# An antibody against a strand-and-loop surface of a cyanovirin-N domain

A protein surface that mixes charges, nonpolar side chains and exposed backbone poses a problem of balance: a binder must displace water while compensating the polar groups it covers. One such site, on a cyanovirin-N domain-containing protein from Harpellales, was the target for a series of antibody Fv mutants. All structures and outcomes here came from computed predictions of the interface, and no affinity was measured.

Target sequence: MKSFSLLLACSLSSVFAVEYFQVFSLRSCEGETGRLKPYPNGCDNLEGFKSGAFGNSGKIKLYTESGCSGESFEVDLSKITRSCIGTDIDQTYKSVFYTP

Starting Fv: VH: QITLKESGPTLVKPTQTLTLTCTVSGISRTHYTVNWIRQPPGKALEWLGVIFMDNDLEYNAAFMSRLTITKDNSKNQVVLTMNNMDPVDTATYYCARLIYRRGTYLLDYWGQGTLVTVSS VL: DIQMTQSPSSLSASVGDRVTITCKASQDIGSELAWYQQKPGKAPKLLIYDASTRQTGVPDRFSGSGYGTDFTFTISSLQPEDIATYFCQQGKDDLATFGQGTKLEIK

The prefixes H: and L: mark the antibody's heavy and light chains, and unprefixed residues belong to the target. Numbering is sequential along each chain. Each mutant was made from, and compared with, the incumbent, the best design up to that point.

## The surroundings of R35

Mutant 1 carried H:F52Y in CDR-H2, and its predicted binding was weaker. The phenylalanine had rested against G34 and R35 on a target strand. With tyrosine, the complex could not be modelled reliably. The added hydroxyl may have been awkward to accommodate, but there were no dependable contacts to show this.

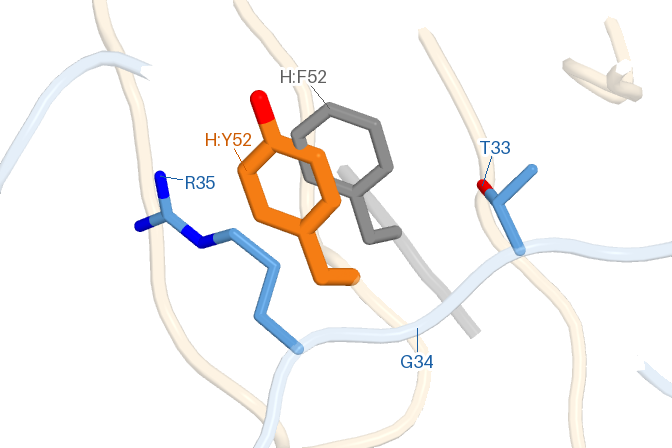
H:F52Y near T33, G34 and R35, with the old side chain in gray, the new one in orange and target residues in blue. Only one of the repeated predictions is pictured each time, with dashes for its possible hydrogen bonds; the description keeps to bonds found in a majority of the models.

In mutant 2, L:L95P in CDR-L3 decreased predicted affinity. The leucine had only grazed R35, and the proline variant had no well-defined placement. Since there was little contact to lose, proline's restriction of the loop backbone was a plausible cause.

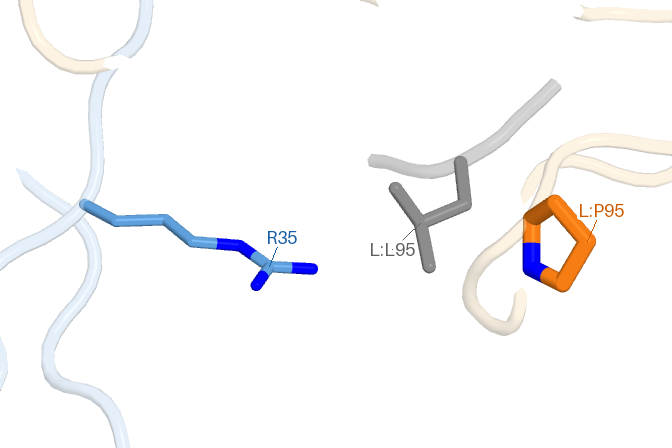
L:L95P beside R35, with the mutant laid onto the earlier design's pose.

Mutant 3 combined H:L57D in CDR-H2 with L:L95V, leaving computed binding essentially unchanged. Neither residue at H:57 engaged the target consistently, and valine brushed R35 much as leucine had. Although H:E58 stopped packing against R35, the pair appeared to be tolerated. The starting design remained the incumbent.

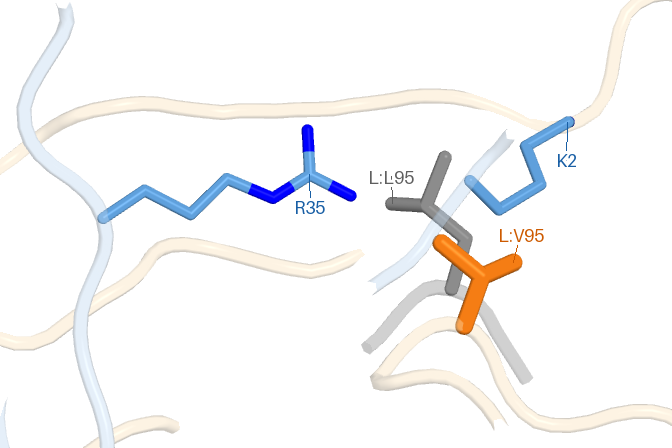
L:L95V with the target's K2 and R35.

## The heavy-chain loops facing T33 and E47

With H:L98N in CDR-H3, mutant 4, the modelled interaction got weaker. Leucine had packed against T33, whereas asparagine yielded no trustworthy arrangement of the complex. A shorter, polar amide was probably a poor replacement for that nonpolar contact.

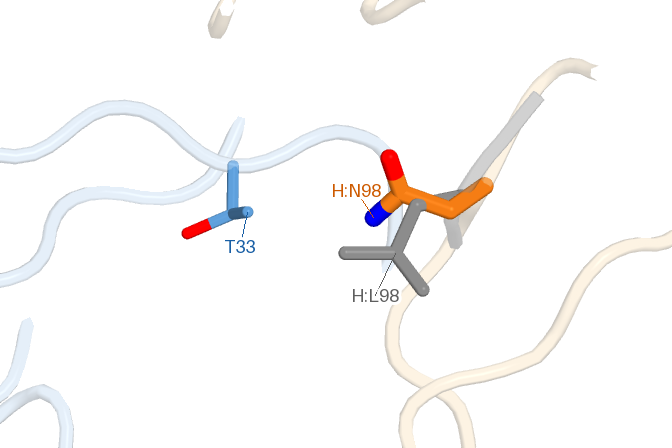
H:L98N beside T33.

Mutant 5 paired H:H31K in CDR-H1 with H:R101N in CDR-H3, and computed binding went down. The histidine had packed against E47 and hydrogen-bonded to it, while the arginine had lightly touched E30. Lysine might seem a natural partner for glutamate, but the mutant's position on the target was too uncertain to explain the loss or assign it to either substitution.

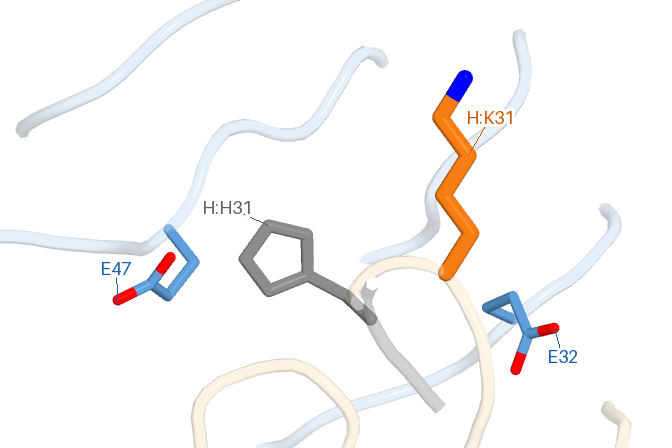
H:H31K near E32 and E47, with the mutant superimposed on the earlier design's pose.

Mutant 6 introduced H:H31F together with H:D54G in CDR-H2, and predicted affinity increased. In place of histidine's contacts with E47, the phenyl ring lay against V23, F24, S25, E32, T33, G48 and F49. Glycine, like the aspartate before it, only skimmed R35 and L46. The antibody shifted on the target, gaining a salt bridge from H:D56 to R35 and losing the hydrogen bond from L:D94 to Q22. Broad aromatic packing was the likeliest explanation, although neither substitution was tested alone. Both were carried forward.

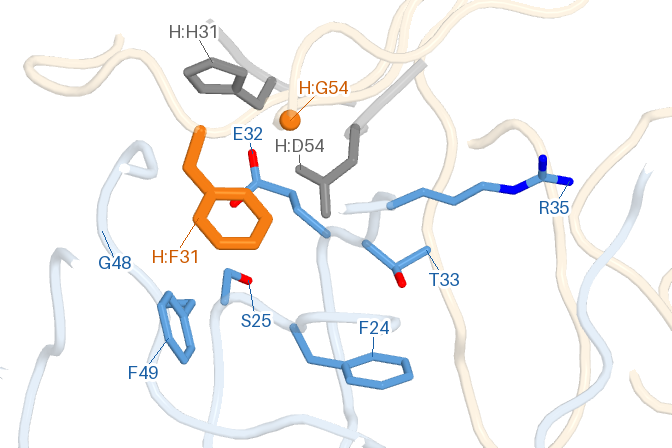
H:H31F and H:D54G with F24, S25, E32, T33, R35, G48 and F49.

## The strands bearing Q22 and G34

In mutant 7, H:Y105T in CDR-H3 and L:D94I in CDR-L3 made predicted binding weaker. In the incumbent, the tyrosine packed against T33, while the aspartate formed a salt bridge with R35 and engaged F4 through packing and hydrogen bonds to its backbone. Neither replacement kept a consistent contact. The pose moved, and H:L98 also came away from T33. The loss of either the ring or the carboxylate could have been responsible.

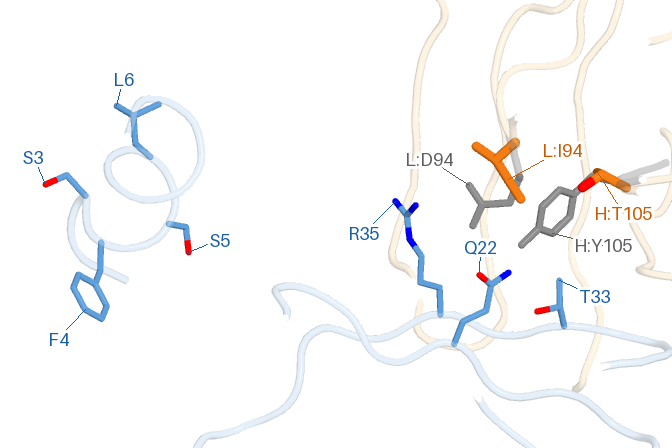
L:D94I and H:Y105T with target residues including F4, Q22, T33 and R35.

Mutant 8 placed H:F52Y in the new incumbent, and predicted affinity decreased. Tyrosine preserved the packing against G34 and R35, so its own contacts did not explain the result. Elsewhere, H:E58 regained packing with R35, but the salt bridge from H:R29 to E32 disappeared, as did contacts with M1 and L6. Accommodating the hydroxyl may have disturbed the wider fit.

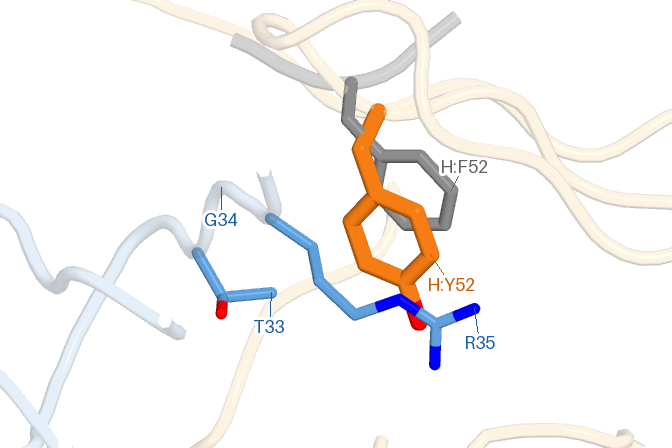
H:F52Y alongside T33, G34 and R35.

## The loop from C29 to G31

Computed binding went up in mutant 9, which joined H:Y100R in CDR-H3 to L:D94Q. Arginine retained tyrosine's packing against F24 and its backbone hydrogen bond with G31. It gave up L6 and T33 but added a hydrogen bond to the backbone of C29, a role suited to a long side chain rich in donors. Glutamine exchanged the aspartate's contacts with F4 and R35 for a hydrogen bond to Q22.

The pose shifted as well, with new hydrogen bonds from H:T33 to the target's T33 and from the H:G103 backbone to E30. This polar network may have outweighed the lost contacts. The two substitutions entered the incumbent together, their separate contributions unresolved.

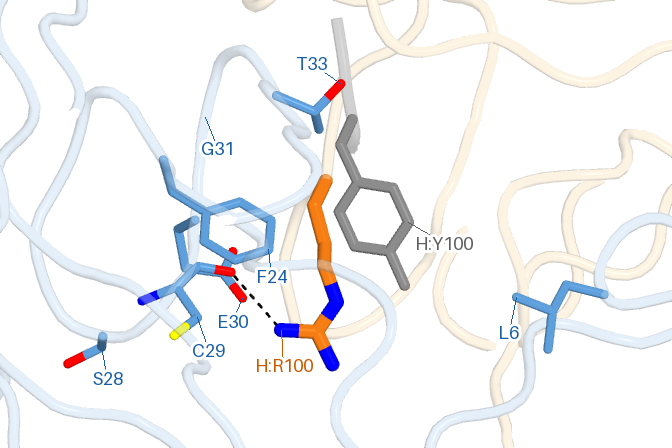
H:Y100R with L6, F24, T33 and the loop from S28 to G31.

Mutant 10 changed only H:R102Y in CDR-H3; the modelled interaction got stronger, and the substitution was kept. Both residues hydrogen-bonded to E30 through their backbone, so that contact did not account for the gain. A new bond appeared between the H:L98 backbone and T33, suggesting that tyrosine helped indirectly, through the way the loop sat.

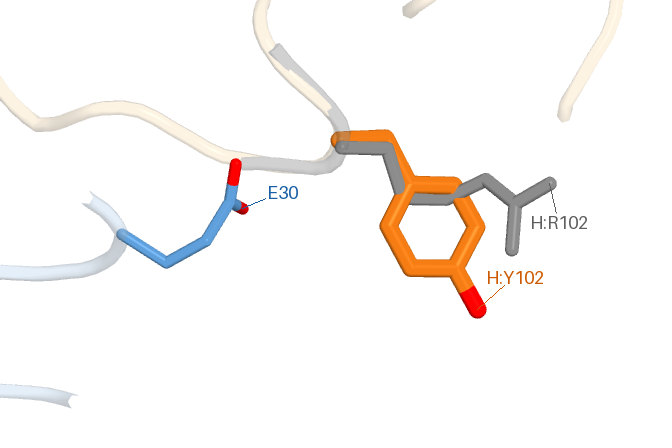
H:R102Y beside E30.

## The face spanning T33, R35 and L46

For mutant 11, bearing H:E58G in CDR-H2 and H:Y105L, predicted binding was weaker. Glycine abolished the glutamate's packing and salt bridge with R35. Leucine scarcely reached T33, whereas tyrosine had packed against F24 and T33 and hydrogen-bonded to Q22. Each substitution removed chemistry that complemented the target, and either could have caused the decline.

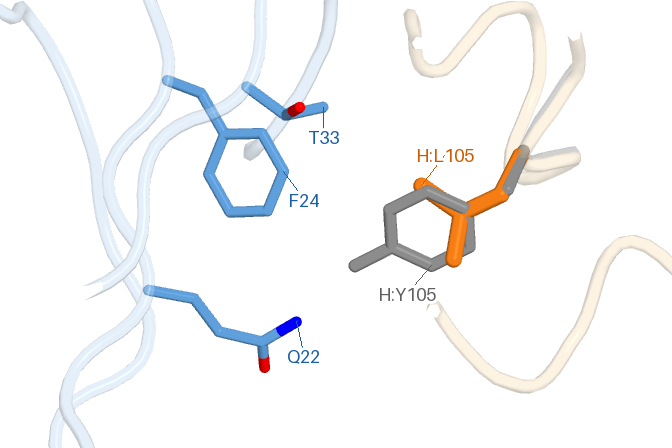
H:Y105L with Q22, F24 and T33.

Mutant 12 combined H:M53F in CDR-H2 with the reversion H:R100Y, and computed binding went down. Phenylalanine kept methionine's backbone bond with R35 and its contacts with G34 and L46, but traded E47 for V23. Tyrosine recovered packing against T33 at the expense of the bond to C29. Despite extra packing elsewhere, the H:R29 salt bridge to E32 and a hydrogen bond from H:T33 to T33 were lost. The new packing apparently did not repay the missing polar contacts.

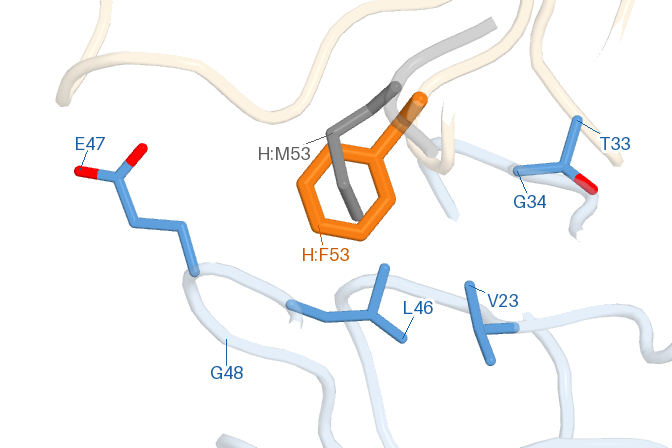
H:M53F among V23, T33, G34, L46, E47 and G48.

The single substitution H:G54L decreased predicted affinity in mutant 13. Leucine packed against L36 and L46, which glycine had hardly reached. However, H:F31 lost contact with E47 and G48, and H:F52 with G34. Bulk at this position seemed to interfere with the seating of those rings.

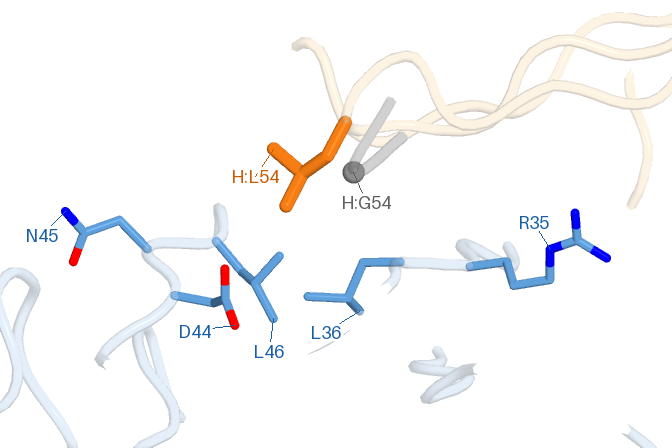
H:G54L near R35, L36, D44, N45 and L46.

Mutant 14 carried H:F52E, and the modelled interaction got much weaker. Glutamate packed against R35, formed a salt bridge with it and hydrogen-bonded to its backbone, but no longer covered G34. CDR-H1 contacts also rearranged, with new bonds to E47 and loss of the salt bridge to E32. Because glycine leaves the backbone open to a flat ring, the charge pair probably could not make up for the lost packing and the cost of dehydrating a carboxylate.

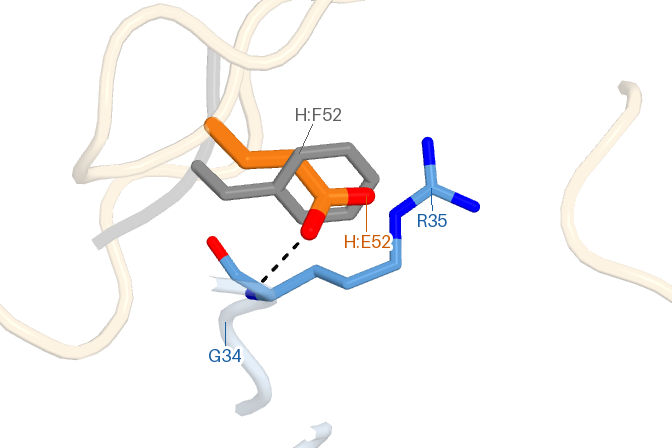
H:F52E beside G34 and R35.

In mutant 15, H:F31E accompanied H:D56T in CDR-H2, and computed binding went down. The ring's broad contacts shrank to packing and a backbone hydrogen bond with E47, bringing like charges close together. Threonine touched Y20, R35 and L36 and bonded to the R35 backbone, but lacked aspartate's salt bridges to R35 and K37. Both substitutions plausibly worsened the charge match, though their effects were not separated.

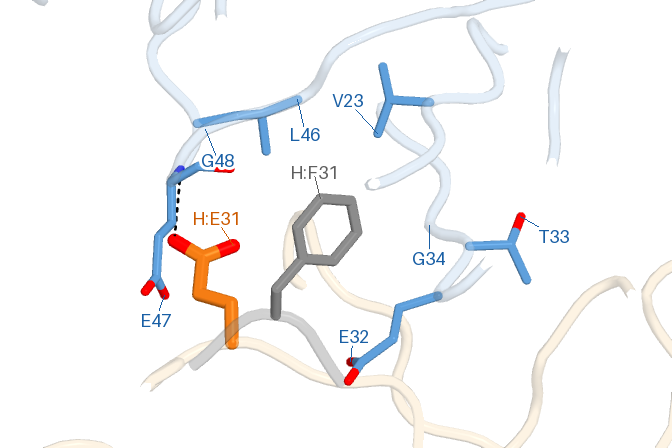
H:F31E with target residues including V23, E32, T33, E47 and G48.

With H:F52R, mutant 16, predicted affinity decreased sharply. Arginine still packed against R35, but set one positive charge beside another and gave up G34. The backbone hydrogen bonds from H:M53 and H:D56 to R35 were also lost. Repulsion may have contributed, yet glutamate had fared badly too, so the common explanation was more likely a preference for a nonpolar ring.

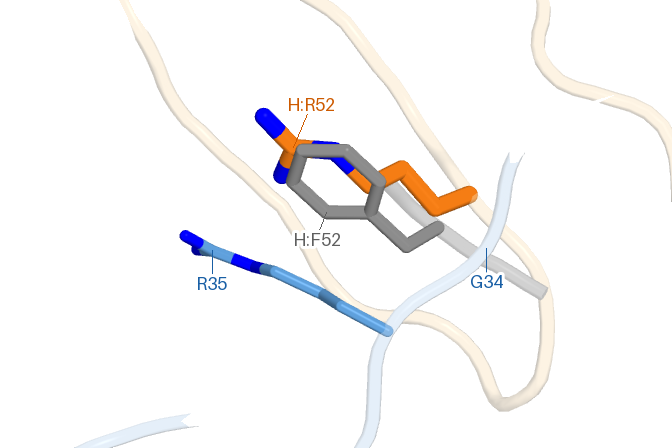
H:F52R beside G34 and R35.

## The interface as a whole

The best design was mutant 10, which carried H:H31F, H:D54G, H:Y100R, H:R102Y and L:D94Q. Its predicted binding was far stronger than that of the starting Fv, and its interface was modelled with confidence.

Final Fv: VH: QITLKESGPTLVKPTQTLTLTCTVSGISRTFYTVNWIRQPPGKALEWLGVIFMGNDLEYNAAFMSRLTITKDNSKNQVVLTMNNMDPVDTATYYCARLIRRYGTYLLDYWGQGTLVTVSS VL: DIQMTQSPSSLSASVGDRVTITCKASQDIGSELAWYQQKPGKAPKLLIYDASTRQTGVPDRFSGSGYGTDFTFTISSLQPEDIATYFCQQGKDQLATFGQGTKLEIK

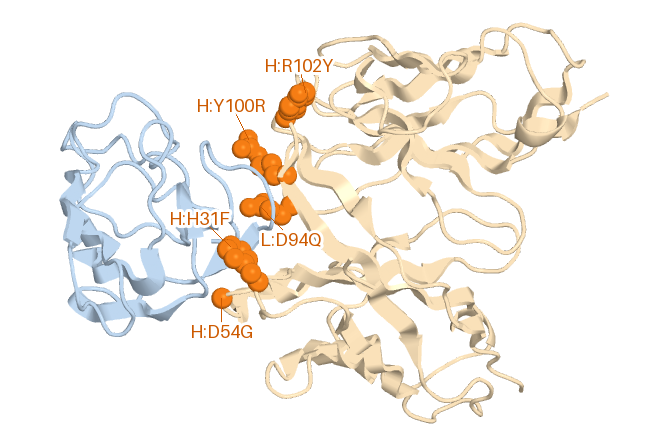
The whole final complex, with the target in pale blue, the binder in pale orange and side chains that differ from the start as orange spheres.

The predictions favored nonpolar rings at H:31, against the patch around F24 and F49, and at H:52, over G34 and R35. The evidence was firmest at H:52, where phenylalanine outranked tyrosine, glutamate and arginine in single substitutions. Nearby, glycine was preferred to leucine at H:54.

Around those rings, the favored design placed acidic H:D56 and H:E58 against R35, with H:D56 also reaching K37, and basic H:R29 and H:R97 against E32. H:M53 paired with the backbone of R35, H:R100 bonded to that of C29 and G31, and H:Y105 and L:Q94 supplied hydrogen bonds to Q22. Support for these choices came from contacts and paired substitutions, whereas the preferences for leucine over asparagine at H:98 and tyrosine over arginine at H:102 were isolated.

The predictions disfavored a charge or hydroxyl at H:52, bulk at H:54 and proline at L:95, along with combinations that put a charge at H:31 or removed the tyrosine at H:105. They favored preserving the aromatic packing and surrounding hydrogen bonds over adding a local contact at their expense.